# Questions at the Interface: Redesigning a Minibinder for an ImmA/IrrE Family Metallo-endopeptidase

Target, an ImmA/IrrE family metallo-endopeptidase (possibly one domain of it): MQIEILGTEYSIERKKISDDILLENKDGYCDSTTKSIVTCMLKPEYGSSVDVEPEEKRILRHEIIHGFLYESGLDANSNWGTDEELVDWIALQFPKMLKAFQKANCI

Starting binder, a minibinder of 78 residues: GLSEQEQRARRLFRVARSEVEREHGFRFSPDELREAERLAIRYGRIGEQSRRELDPEEIRRIVERLRERFEEERRQQQ

Computed backbone of the complex, before any changes:
Amino acid sequence: MQIEILGTEYSIERKKISDDILLENKDGYCDSTTKSIVTCMLKPEYGSSVDVEPEEKRILRHEIIHGFLYESGLDANSNWGTDEELVDWIALQFPKMLKAFQKANCI
Amino acid sequence: GLSEQEQRARRLFRVARSEVEREHGFRFSPDELREAERLAIRYGRIGEQSRRELDPEEIRRIVERLRERFEEERRQQQ
């Protein structure tokens, strides 16, 4: 799957950790050098029930946000451009923010 | 040039590589070393984008997994 981030094309893939060593201790990553976004395929653990689709979507939004921060130049020289707490907040809240923008007719 | 975290990843890779080689009686070939070092540096760069300090144990686990991969690849080429 391909998306465009501020004029640059990025690939998006879901991979198992056995297939991508860069997923070590990560739920996903955005590699701005290769223009690639990868999310870890989440498997239910034994004795656990987890809805992986919503969590994987949130993780993907998180990595796409990193892509936007990089392509805008904001991650290169500022502390806030690589702030995981801010990126997490945006990834979590964006569906609600989008709904508010649409209701206010500013999108 | 390499960023500060990329340089740190390279230093951690060199330590982990020596430890893994000693512990397993294994030796990375020159080509395998170049690939493994490049991946460790890339891992450090990816972590820099999320302001995560590199954990030496994570680099060590990556080096161990690369050793296993390279050993399997060598067997399949015999």

Where does this binder sit? Its helices 2 and 3, and the loop between them, face the target. Helix 3 lies by the target's I17, I21, E24 and N25, with L66 packing on I21 and R65 pairing with E24. Helix 2 crosses the target's L22, Y29 and D31, where R42 and R45 both pair with D31. The far end of helix 2 and the loop approach the target's H66, T82 and E84. The target's H62, E63 and H66 belong to the HExxH motif, which typically holds zinc in such enzymes.

So the surface mixes greasy patches with acids, plus a basic residue, K26. Everything here, structures and outcomes alike, comes from computer prediction, and nothing was measured. Each mutant is compared with the working design, meaning the best so far.

## S50R/E58I

Q: Take S50, near the end of helix 2, where it packs on the target's E84, and E58, early in helix 3, which hydrogen-bonds to and packs on the target's N25. Swap them for arginine and isoleucine. Does the S50R/E58I variant weaken or strengthen the predicted association of the binder with the target?

A: It is predicted to strengthen it, plainly, and both swaps join the working design. R50 now forms salt bridges with the target's E63 and E84 and packs on H66. I58 still packs on N25 but gives up the hydrogen bond. A positive charge between two acids probably helps, though the pair was tried together, so neither swap can claim the gain.

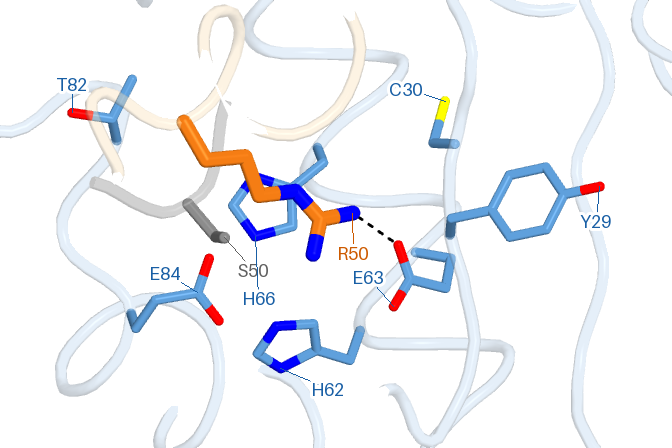
Close-up of S50R, with the old side chain gray, the new one orange and the target's residues, including E63, H66 and E84, blue. These views use one predicted model apiece and draw its polar contacts as dashes; the text follows the consensus of the predictions, so the two can differ.

## R61H/R65H

Q: Two arginines on helix 3 reach the target's E24 through salt bridges. R65 also hydrogen-bonds to the backbone of the target's I17 and packs on I21. With respect to the target, would you kindly let me know whether the R61H/R65H variant is predicted to be an improvement on the working design?

A: No, a large step backward is predicted, and the working design stays as it was. The model does not settle on a trustworthy placement for this mutant, so there are no new contacts to read. Histidine is mostly uncharged at neutral pH, so it is likely a weaker partner for E24. Which swap does more harm is unknown.

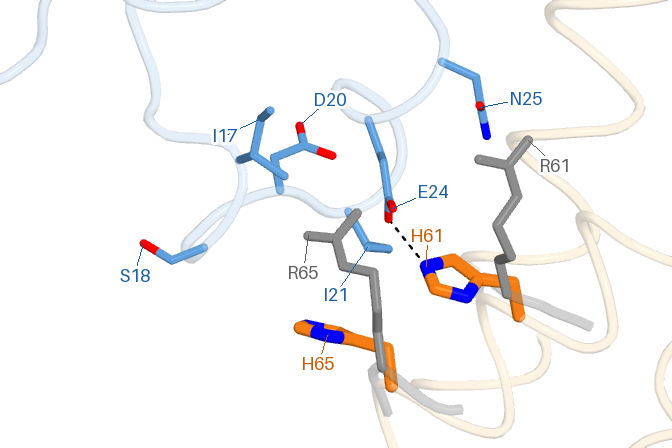
Close-up of R65H and R61H, with the target's I17, I21 and E24 among the residues drawn.

## G44A

Q: G44 sits in helix 2 and has no steady contact with the target. Would ordering G44A give me a better binder than I have now?

A: Yes, a better binder is predicted, by a plain margin, and A44 is carried forward. Yet A44 has no steady contact with the target either, so the interface does not explain the gain. Alanine generally suits a helix better than glycine does, so a steadier binder is a reasonable guess, and only a guess.

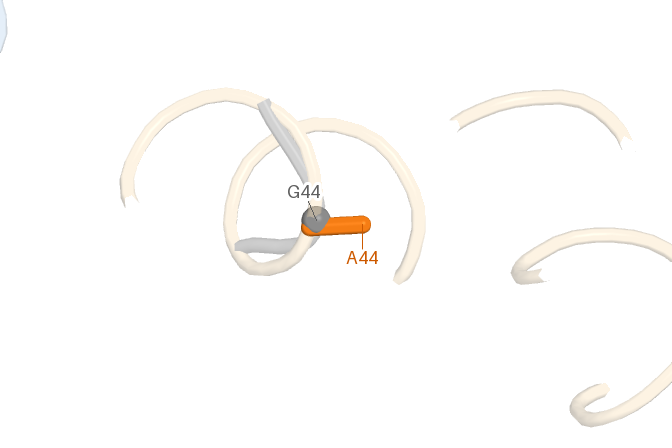
Close-up of G44A, where no target residue is close enough to be drawn.

## E48A

Q: E48 is another helix 2 residue without a steady target contact. Could E48A cost the binder some of its predicted grip on the target?

A: No, the grip is predicted to tighten, plainly, and A48 joins the working design. A48 itself touches nothing on the target. Its neighbors do change: Q49 now packs on the target's Y70, and R50 hydrogen-bonds to that same tyrosine. Those contacts may contribute, but they do not show why removing E48 would bring them about.

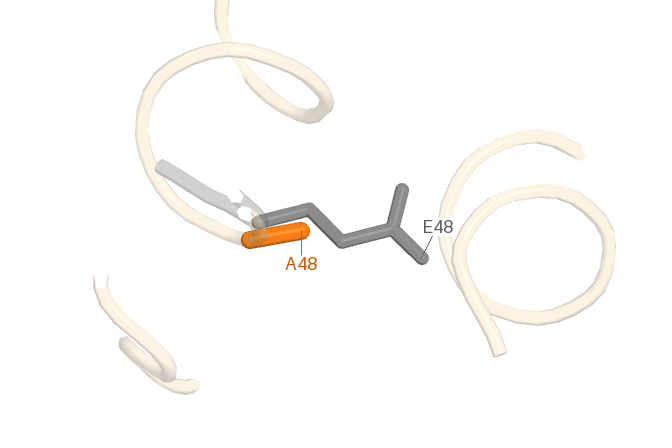
Close-up of E48A, where no target residue is close enough to be drawn.

## R51N

Q: R51, in the loop after helix 2, hydrogen-bonds to the backbone of the target's D75 and S78 and packs on T82. Should I expect R51N to leave predicted binding to the target intact, or change it?

A: Change it, for the worse, by a plain margin, so R51 stays. N51 keeps only a faint touch on T82. Elsewhere, R42 loses a hydrogen bond to the target's S36, and Q49 and R50 lose their contacts with Y70. Asparagine is polar but much shorter than arginine, which probably leaves it unable to hold the same partners.

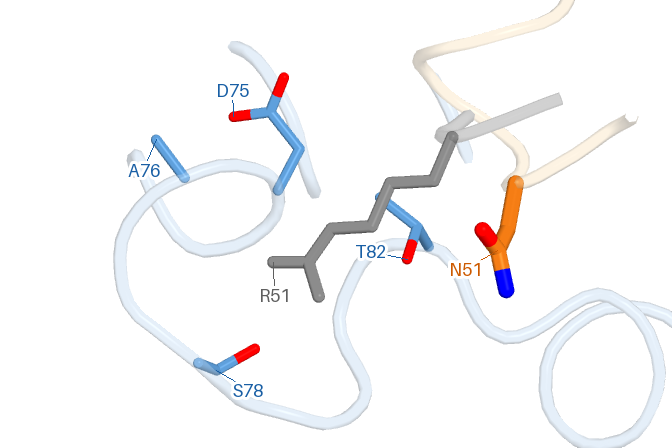
Close-up of R51N, with the target's D75, A76, S78 and T82 drawn.

## R45F

Q: R45, on helix 2, paired with the target's D31 in the starting design, but in the working design it only grazes T33. Does the R45F variant weaken or strengthen the predicted association of the binder with the target?

A: It is predicted to weaken it, by a large margin, and R45 is kept. F45 finds no steady contact. L39 also stops packing on the target's I21, and R50 loses its hydrogen bond to Y70. So little was touched at 45 that the direct loss cannot account for the drop. A greasy ring with nothing to pack against may be part of the reason.

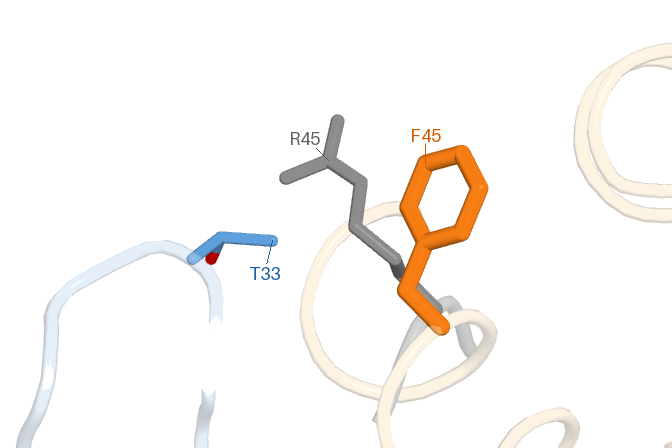
Close-up of R45F, with the target's T33 drawn.

## I46E/R51Q

Q: I46, on helix 2, packs on the target's Y29 and D31. R51, in the loop, hydrogen-bonds to the backbone of D75 and S78 and packs on T82. With respect to the target, would you kindly let me know whether the I46E/R51Q variant is predicted to be an improvement on the working design?

A: No, it is predicted to be a large step backward, and neither swap is kept. The predicted complex is too uncertain for its contacts to be read. One plausible cause is that E46 would bring a negative charge close to the target's D31, itself negative. The two swaps came together, so the blame cannot be divided.

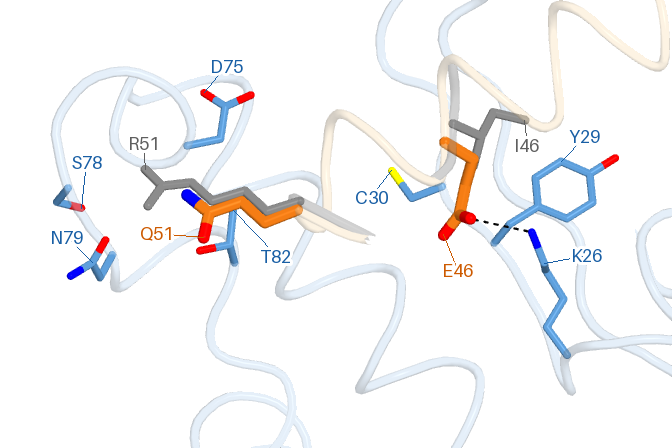
Close-up of I46E and R51Q, with the target's Y29, D75, S78 and T82 among the residues drawn.

## I46E/R65V

Q: Here I46, packed on the target's Y29 and D31, becomes glutamate again, this time alongside a swap on helix 3. R65 hydrogen-bonds to the backbone of the target's I17, packs on I21 and pairs with E24. Would ordering I46E/R65V give me a better binder than I have now?

A: No, a much worse binder is predicted, and the working design is unchanged. Once more the model offers no dependable arrangement of the two chains. Valine has no charge to offer E24, and E46 again puts an acid near D31, so either swap could plausibly hurt. Their shares remain unknown.

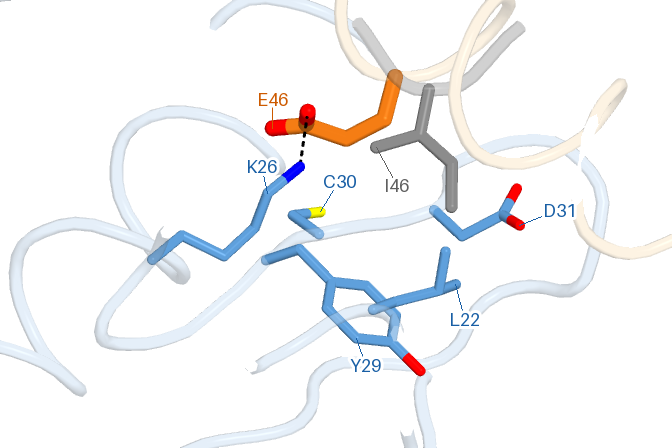
Close-up of I46E, with the target's L22, K26, Y29, C30 and D31 drawn.

## V15E/R52E

Q: V15, on helix 1, has no steady target contact. R52, in the loop, sits near the target's K26, positive beside positive. Could V15E/R52E cost the binder some of its predicted grip on the target?

A: No, the grip is predicted to tighten, plainly, and both swaps are carried forward. E52 now forms a salt bridge with K26, although it also lies near the target's E84, a like charge. E15 still touches nothing. R42 and R51 each give up a hydrogen bond, to S36 and to the backbone of D75. Trading repulsion for attraction at K26 is the likely benefit, but V15E was not tested apart.

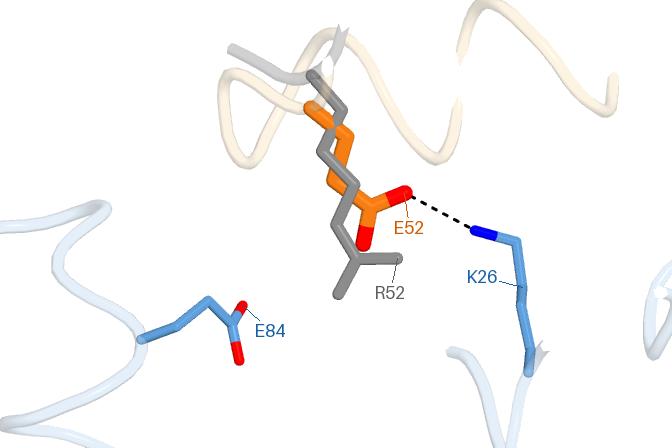
Close-up of R52E, with the target's K26 and E84 drawn.

## L66Y

Q: L66, on helix 3, packs on the target's I21. Should I expect L66Y to leave predicted binding to the target intact, or change it?

A: Change it, much for the worse, so L66 stays. Y66 has no steady contact with the target. Y43, over on helix 2, also loses its packing on the target's E24 and K26 and its hydrogen bond to the backbone of E24. Tyrosine is larger and more polar than leucine, so it probably suits the spot beside I21 poorly.

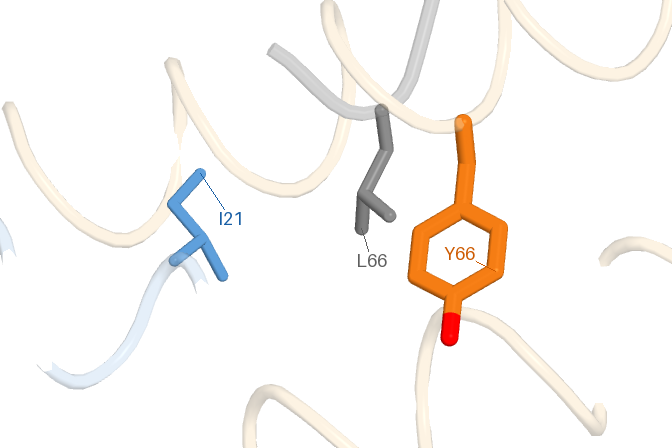
Close-up of L66Y, with the target's I21 drawn.

## R45S/R50P

Q: R45 barely meets the target's T33. R50, further along helix 2, holds salt bridges with E63 and E84, packs on H66 and hydrogen-bonds to Y70. Does the R45S/R50P variant weaken or strengthen the predicted association of the binder with the target?

A: It is predicted to weaken it, by a large margin, and both arginines stay. S45 makes no steady contact, and P50 packs only on the target's T82. Nearby, R42 loses its hydrogen bond to T34, and Q49 loses its contacts with S32 and Y70. Proline has no charge to answer the two acids, a likely cause, though S45 came along with it.

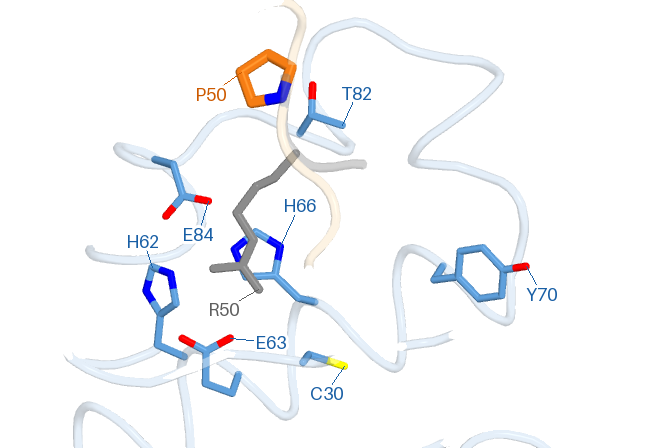
Close-up of R50P, with the target's E63, H66, Y70 and E84 among the residues drawn.

## Q49H/R50S

Q: Q49, on helix 2, hydrogen-bonds to the target's S32 and D75 and packs on Y70 and D75. Next to it, R50 pairs with E63 and E84, packs on H66 and hydrogen-bonds to Y70. With respect to the target, would you kindly let me know whether the Q49H/R50S variant is predicted to be an improvement on the working design?

A: No, a large step backward is predicted, and the working design stands. H49 keeps both hydrogen bonds and its packing on Y70. S50 keeps only its packing on E84. The more visible loss is therefore at 50, where an uncharged serine cannot pair with the acids, but the swaps were not separated.

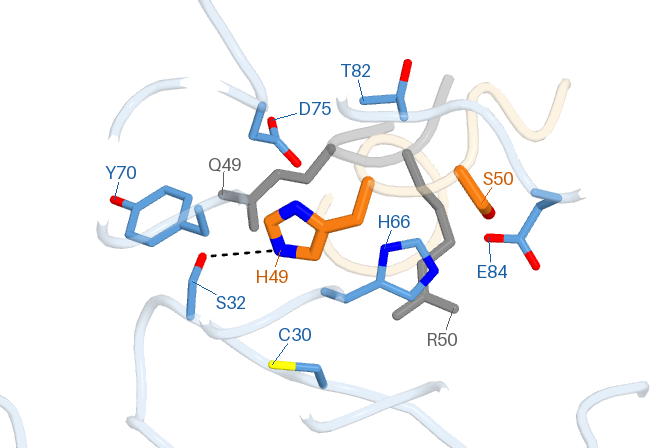
Close-up of Q49H and R50S, with the target's S32, Y70, D75 and E84 among the residues drawn.

## Q49K/R65T

Q: Q49 has the same partners as before, S32, Y70 and D75 on the target. R65 hydrogen-bonds to the backbone of I17, packs on I17 and I21, and pairs with E24. Would ordering Q49K/R65T give me a better binder than I have now?

A: No, a worse binder is predicted, by a plain margin, and neither swap is kept. K49 does well on paper, with a salt bridge to the target's D75 and continued contact with S32 and Y70. T65 retains only its packing on I21. Threonine cannot replace arginine's charge opposite E24, which may outweigh what K49 offers, though the pair was not split.

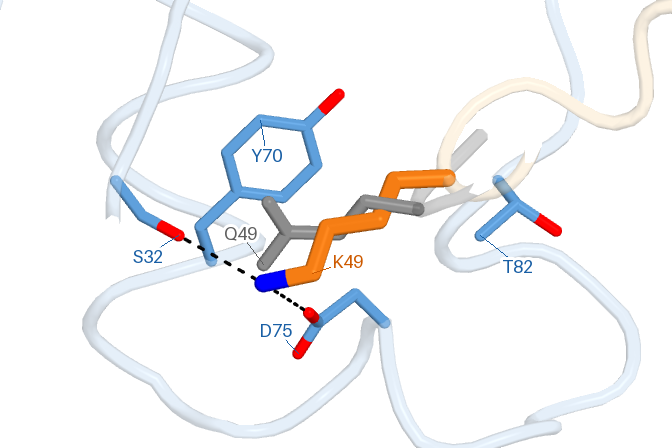
Close-up of Q49K, with the target's S32, Y70, D75 and T82 drawn.

## R42Q/I62M

Q: R42, on helix 2, packs on the target's L22, pairs with D31 and hydrogen-bonds to T34. I62, on helix 3, packs on I21 and E24. Could R42Q/I62M cost the binder some of its predicted grip on the target?

A: Yes, the grip is predicted to loosen greatly, and both original residues stay. Q42 still packs on L22 and hydrogen-bonds to D31, but the salt bridge is gone. M62 makes only light contact with I21 and L22. Y43 also loses its hold on L22 and E24. Glutamine's missing charge is a likely factor, with I62M's share unknown.

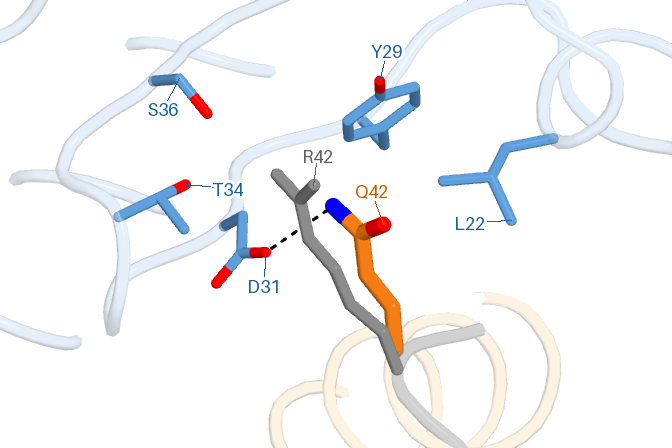
Close-up of R42Q, with the target's L22, Y29, D31, T34 and S36 drawn.

## E52F

Q: E52, in the loop, forms a salt bridge with the target's K26 while lying near the like-charged E84. Should I expect E52F to leave predicted binding to the target intact, or change it?

A: Change it, much for the worse, so E52 stays. F52 has no steady contact with the target. Q49 also lets go of D75, and R50 loses its hydrogen bond to Y70. Phenylalanine carries no charge to pair with K26, which probably accounts for part of the drop.

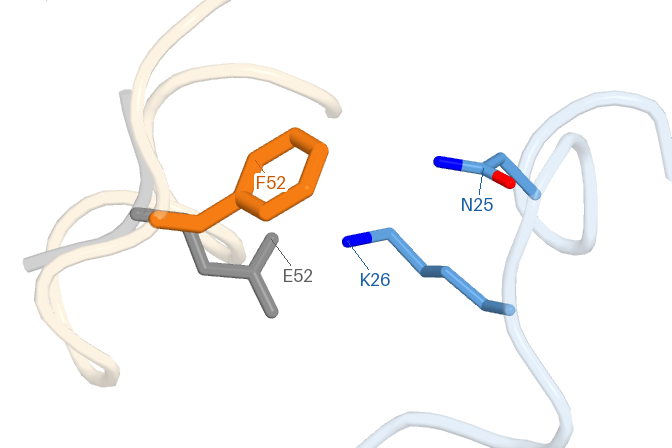
Close-up of E52F, with the target's N25 and K26 drawn.

## R51Y

Q: R51, in the loop, now hydrogen-bonds to the backbone of the target's S78 and to T82, and packs on T82. Does the R51Y variant weaken or strengthen the predicted association of the binder with the target?

A: It is predicted to weaken it, by a large margin, and R51 is kept. Y51 still packs on T82, but its hydrogen bonds are gone, and Q49 loses its contacts with D75. Tyrosine has far less hydrogen-bonding capacity than arginine, a likely reason that would also fit the other swaps tried here.

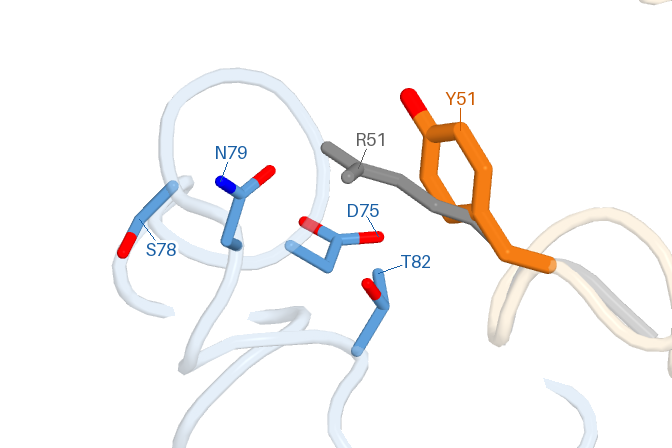
Close-up of R51Y, with the target's D75, S78, N79 and T82 drawn.

## The design that stands

The best design overall is the one reached with V15E/R52E. It carries V15E, G44A, E48A, S50R, R52E and E58I, and is predicted to be far better than the start.

Final binder: GLSEQEQRARRLFREARSEVEREHGFRFSPDELREAERLAIRYARIGAQRREELDPEIIRRIVERLRERFEEERRQQQ

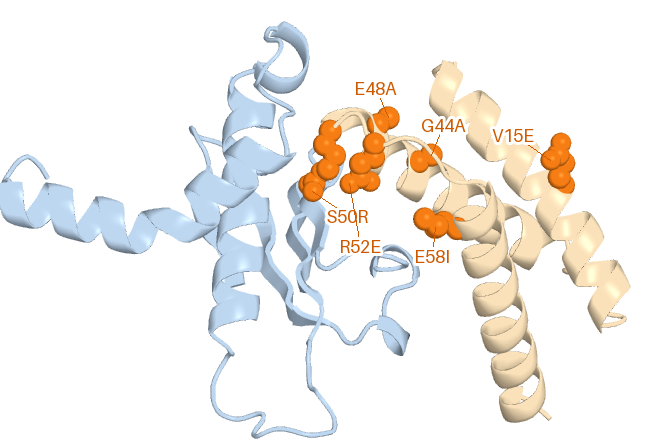
The whole final complex, target pale blue and binder pale orange, with the side chains that differ from the start as orange spheres.

## What does this target want from a binder?

The predictions favor charge matched to charge. Arginine looks suited to position 50, facing the target's E63 and E84, to 65, facing E24, and to 42, facing D31. Every replacement tried there fell, but always with a companion swap, so the evidence is suggestive. The same caution covers R61. At 52, near K26, glutamate arrived in a winning pair, and phenylalanine alone did much worse.

The loop's R51 has firmer support: asparagine and tyrosine each failed alone, so a long side chain rich in hydrogen bonds seems to belong there. R45 is also worth keeping, since phenylalanine alone did badly, though its contacts do not say why.

Between the charges, the predictions favor grease of the right shape. L66 suits the target's I21, and tyrosine alone did not. I46 beside Y29 and D31, and I62 beside I21 and E24, are probably best left aliphatic, though each was tested only in company. L39 and Y43 also contact this surface, but were never swapped.

Finally, look beyond the contacts. G44A and E48A each helped alone without touching the target, so quiet helix positions deserve attention too. What to avoid is an acid near D31, a neutral residue where an arginine meets an acid, and a bulky ring without a partner.